Mutating a nanobody against a bacterial thioredoxin-like protein

The starting design was a nanobody that rested its CDR3 loop against the strands and a neighbouring helix of a Pseudomonadales protein annotated as a thiol-disulfide isomerase or thioredoxin. All structures and outcomes here were predicted by computer, and none was tested experimentally.

Target sequence: MLNIWATWCLPCREEMPTLDSLQAQLGGEQFEVVALSVDHAGISVVEKFYRKTGIQHLRQYIDPSTLATSTLGIEGVPTTLLIDHNGREIGRLVGAAEWDSPAMMDLMTRAIDGIRN

Starting nanobody: QVQLQESGGGLVQAGGSLRLSCAASGGTSSLKEMAWFRQAPGKAREFAAGIRISSGSTDYEDSVKGRFTISRDNAKNTMYLQMNSLKPEDTAVYYCAATPFYLRNLEDLENAGQYWGKGTQVTVSS

Structure prediction before any mutation:
């Protein structure tokens, strides 16, 4: 799962704790939440945000050139992509979500189990 | 939290028609795509028809093309499946599904469907 976000984006900041929770519960060999920042100011603003908000399980990723977002056709943040094991996009969600809700957890668990079988 | 309610199922003679409805309620503004799936006795659940909410684009399983028409009333948050020229092979439980994801293939709602209805029985007698 690939999340495109920025520290200046209010809806992005509001959903980040739920992404961290999702990573904590489902992260492993078959699933990772990749939170890719598009902050031009560099990785230090991401580090500050993680410290202030208590993010513990998400790794820090940044694309300050926005090359990845341009290639993926990202028009706004936050945008989240579902990526299969071959690196192919199977779907995307535009806008914020409650990523650790029971319905979302069930959806992601089914997707992971489909890969195992 | 979105809730989906199917209606319009029933018993119909071969060659007849039925119109299924899927009424969506709750936080429906987040929904991007909806579809109908069906499960015949002893078979796996399969994609029947899907619709992209914003564009109105549709997709159909080959065995129903030309007989089934999916549509949506945006004002009522209701998706429809018009089923014409029904065959005994169309006998199944029909499920409505919805997702906040924009999917490359609407068939992927089987795995990326966040919300599902309880199903409505369609029985086509010979």

Residues are numbered sequentially along each chain, without an antibody numbering scheme. The nanobody's F101 sat among the target's L82, R92, L93, W99, M104 and L107, while its P100 lay against target L93. Binder Y102 made a backbone-to-backbone hydrogen bond with target R92 and touched V94. Binder R104 paired its backbone with target I90 and formed a salt bridge with E89. Along the helix, the backbone of binder G113 hydrogen-bonded to target R110, and binder Q114 lay against target A103 and L107. This design served as the current lead, the best so far, against which candidates were judged.

The first candidate combined F to Y at position 101 with A to I at position 112, and it was predicted to bind worse. No reliable pose emerged. The added hydroxyl may have been unwelcome in the largely nonpolar pocket around F101, or the branched isoleucine may have fitted poorly where alanine had grazed target L107. The pairing left the cause open.

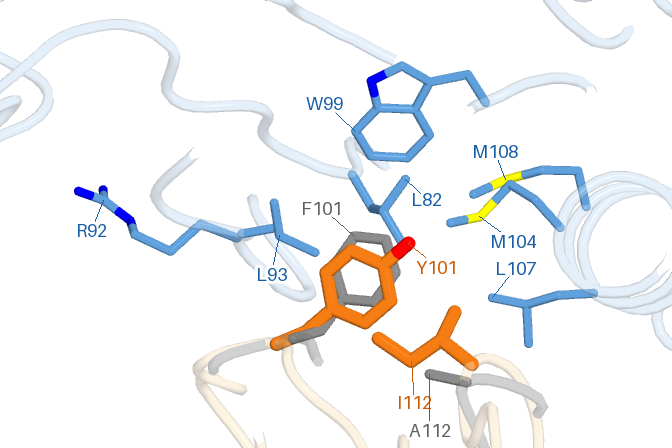
F to Y at position 101 and A to I at position 112 near target L82, W99 and L107, with old side chains gray, new ones orange and target residues blue. Throughout, dashed lines are the polar contacts of just the one model drawn; the description keeps to bonds found in a majority of the models.

Changing F to Q at position 101 left the design far behind in the prediction, without a dependable placement on the target. Glutamine is polar and flexible, so it was probably a poor substitute for a flat, greasy ring among leucines, a methionine and a tryptophan.

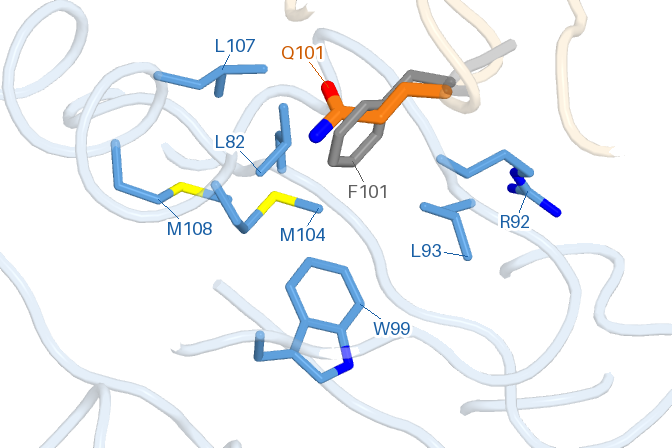
F to Q at position 101, overlaid on the earlier pose beside target L82, L93, W99 and L107.

With L to Y at position 103, the nanobody underperformed in silico and its pose became uncertain. The leucine had only brushed target I90 and G91, so there was little direct contact to lose. A bulkier ring may have disturbed the loop.

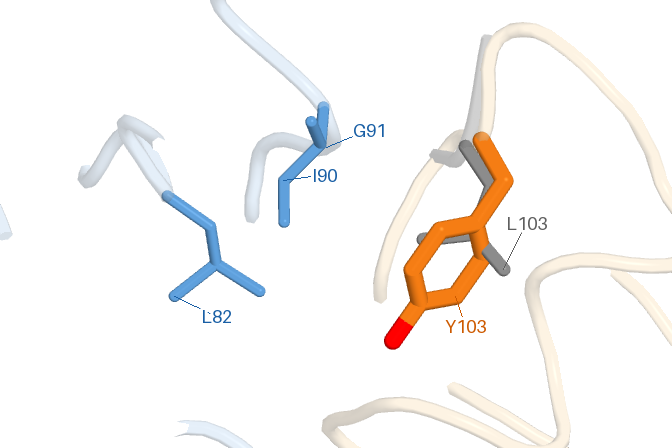
L to Y at position 103, with target L82, I90 and G91.

The mutation L to Q at position 103 was predicted to bind far worse, again with no trustworthy pose. The leucine's faint contacts did not explain so large a drop. Together with the tyrosine result, it suggested that leucine's shape and nonpolar character helped support the loop.

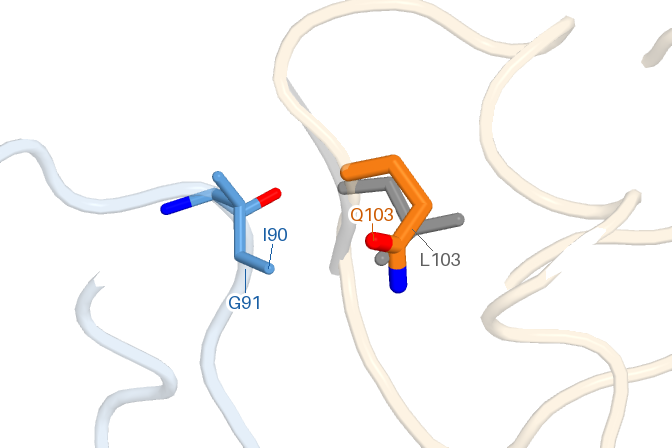
L to Q at position 103, superimposed on the earlier pose next to target I90 and G91.

A candidate carrying F to I at position 101 came out behind and could not be placed with confidence. Isoleucine kept the hydrophobic character, and the setback was smaller than with glutamine. The pocket between target L93, W99 and L107 nevertheless seemed to need the reach and flat face of phenylalanine.

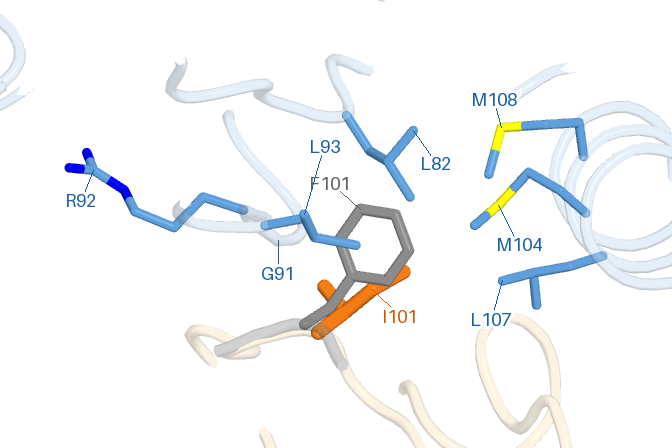
F to I at position 101, among target L82, L93, M104 and L107.

Trimming A to G at position 112 also underperformed in silico, leaving the binding geometry unresolved. The alanine had made only glancing contact with target L107. Removing its methyl group may have cost that small foothold or made the backbone too flexible.

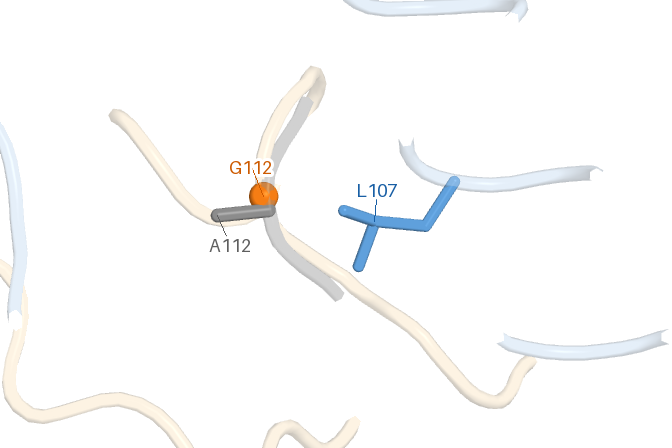
A to G at position 112, beside target L107.

Next came R to N at position 104, which was predicted to bind worse and gave no convincing pose. Arginine had lain along target E89, bonding to both its charged group and its backbone. The short, neutral asparagine may have been unable to support this edge of the interface in the same way.

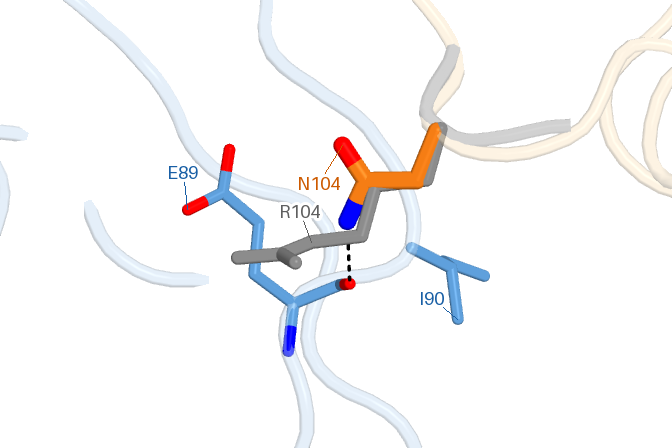
R to N at position 104, with target E89 and I90.

Swapping D to M at position 108 left the prediction about level. Methionine settled against target I90, which the aspartate had hardly reached, but binder R104 lost its packing and salt bridge with target E89. The gain and loss may have offset each other, and the mutation was not kept.

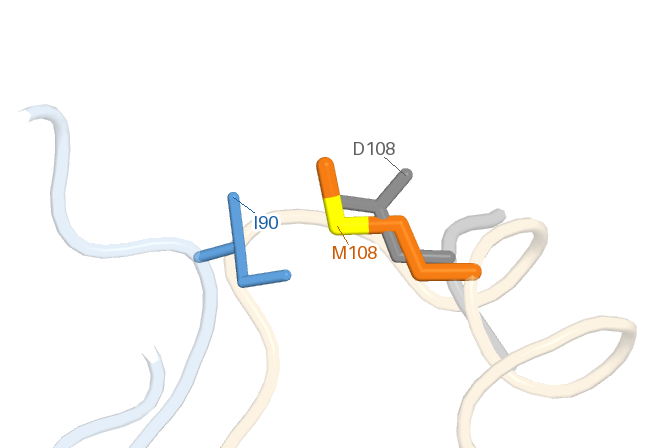
D to M at position 108, next to target I90.

The candidate with R to S at position 104 came out behind, with its position on the target in doubt. As with asparagine, a small polar side chain appeared to be an inadequate replacement, in this loop, for arginine's long reach across target E89.

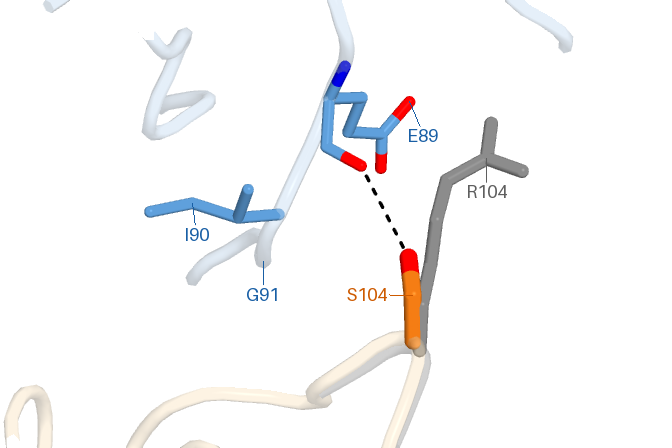
R to S at position 104, near target E89, I90 and G91.

Replacing P with E at position 100 outperformed the current lead in silico. Glutamate lay against target L93 just as proline had. Elsewhere, binder Q114 shifted from target A103 to M104, and binder R104 gave up its salt bridge with E89, which was evidently dispensable here. These contacts did not clearly explain the gain, although removing proline's rigid ring may have let the loop settle. This candidate became the current lead.

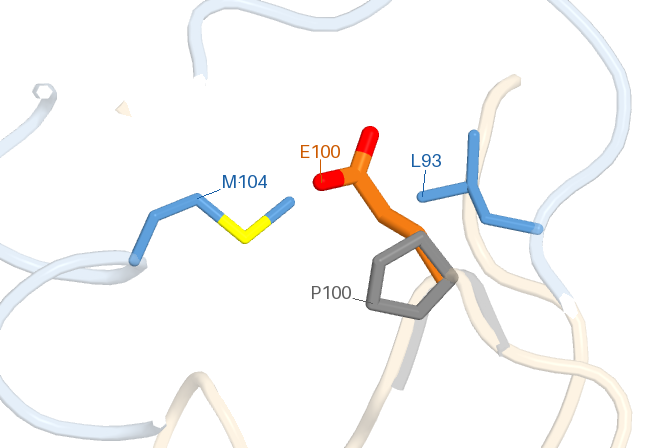
P to E at position 100, with target L93 and M104.

Pairing R to T at position 104 with N to Y at position 111 made little difference to predicted binding. Threonine kept the backbone pairing with target I90 and traded arginine's packing on E89 for a hydrogen bond to that residue's backbone. Tyrosine reached target G114, whereas asparagine had only skimmed L107 and R110, and binder Q114 lost touch with target M104. Arginine was therefore replaceable in this combination, though one mutation could have masked the other. The pair was set aside.

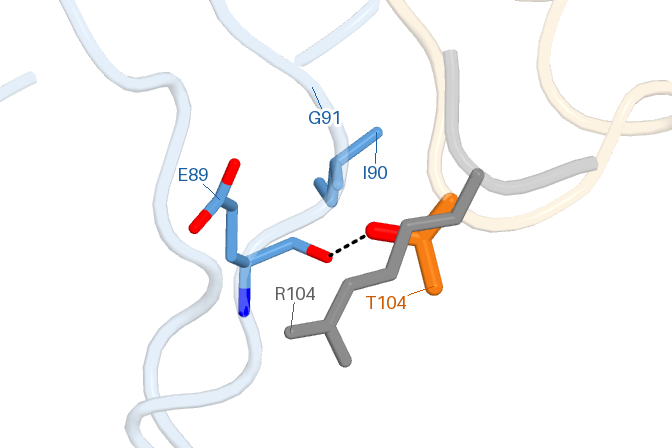
R to T at position 104, beside target E89, I90 and G91.

The following candidate joined E to D at position 33 with N to Y at position 111, and it came out ahead in the prediction. Position 33, in CDR1, made no lasting target contact with either residue. The tyrosine again lay against target G114, where the absence of a side chain leaves room for a ring to approach the helix. That was a plausible source of the gain, but neither mutation was tested alone. Both passed into the current lead.

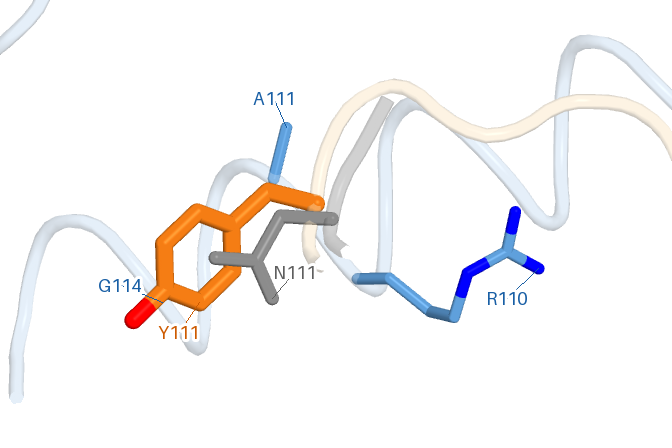
N to Y at position 111, with target R110, A111 and G114.

Mutating Y to K at position 102 performed about the same in silico. The backbone hydrogen bond to target R92 survived, and binder F101 picked up contact with target L107. A bond made by the main chain can tolerate very different side chains, which probably explained the indifference. Tyrosine stayed.

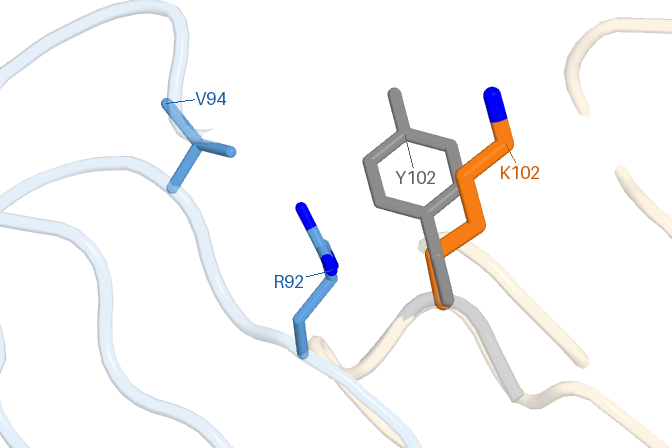
Y to K at position 102, near target R92 and V94.

Enlarging A to L at position 112 was predicted to bind far better. Alanine had scarcely reached target L82 and L107, while leucine nestled against both, apparently filling spare hydrophobic space between strand and helix. In the binder, F101 also gained contact with target L107, Y102 leaned onto target R92, and the Y111 backbone hydrogen-bonded to target R110, although D108 drew away from target I90. This single mutation produced the new current lead. It also fitted the earlier loss with glycine, which had left even less to fill the space.

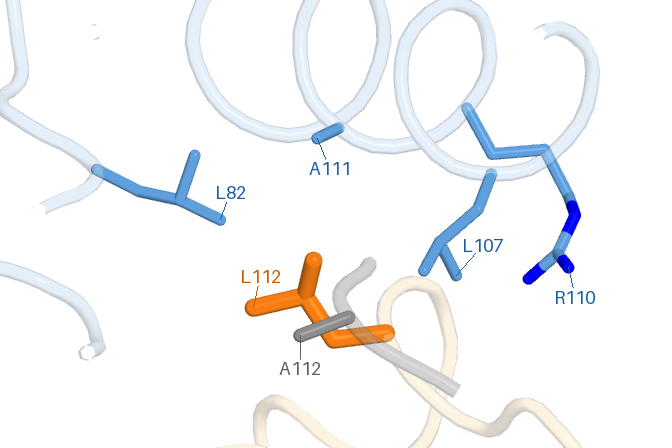
A to L at position 112, among target L82, L107, R110 and A111.

Combining R to P at position 104 with G to Y at position 113 underperformed by a wide margin in silico. Arginine had contacted target R88, E89 and I90, despite sharing R88's positive charge. Proline, which has no backbone NH to donate, still touched I90 but lost the hydrogen bond to it. Tyrosine at 113 made no steady contact, and glycine's backbone bond to target R110 disappeared. A new contact between binder L109 and target I90 did not compensate. Either mutation, or both, could have caused the drop.

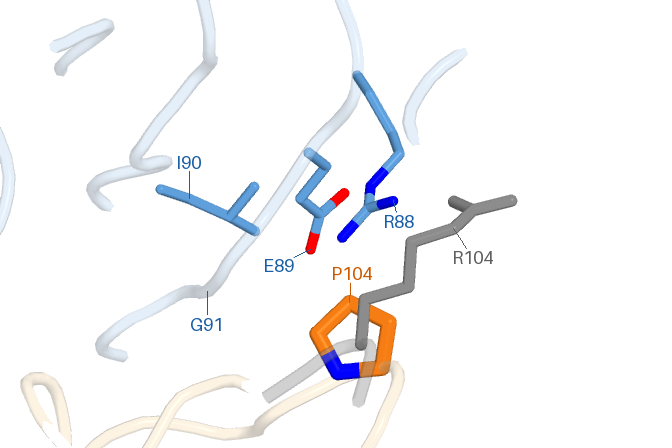
R to P at position 104, with target R88, E89, I90 and G91.

The best design overall carried E to D at position 33, P to E at position 100, N to Y at position 111 and A to L at position 112. It was predicted to bind far better than the starting nanobody, with a confidently modelled interface.

Final nanobody: QVQLQESGGGLVQAGGSLRLSCAASGGTSSLKDMAWFRQAPGKAREFAAGIRISSGSTDYEDSVKGRFTISRDNAKNTMYLQMNSLKPEDTAVYYCAATEFYLRNLEDLEYLGQYWGKGTQVTVSS

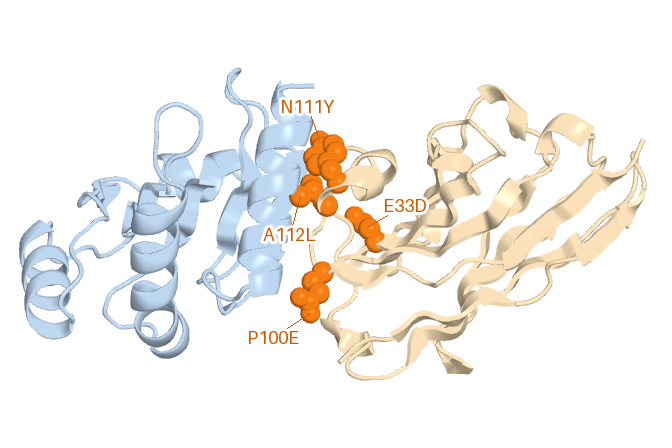
The final complex, with the target pale blue, the nanobody pale orange and the side chains that differ from the start as orange spheres.

For this target, the predictions favored filling the hydrophobic patch around its L82, L93, W99 and L107 with phenylalanine at binder position 101 and leucine at 112, alongside leucine at 103. They also favored keeping the backbone hydrogen bonds from binder positions 102 and 104 to target R92 and I90, and from 111 and 113 to target R110. Position 102 accepted tyrosine or lysine, and arginine suited 104 even without a salt bridge. Glutamate was preferred to proline at 100, and tyrosine at 111, facing the target helix, looked useful, though its gain came together with aspartate at 33. The substitutions to avoid were glutamine or isoleucine at 101, glutamine or tyrosine at 103, asparagine or serine at 104, glycine at 112, and the pairings of tyrosine 101 with isoleucine 112 and proline 104 with tyrosine 113.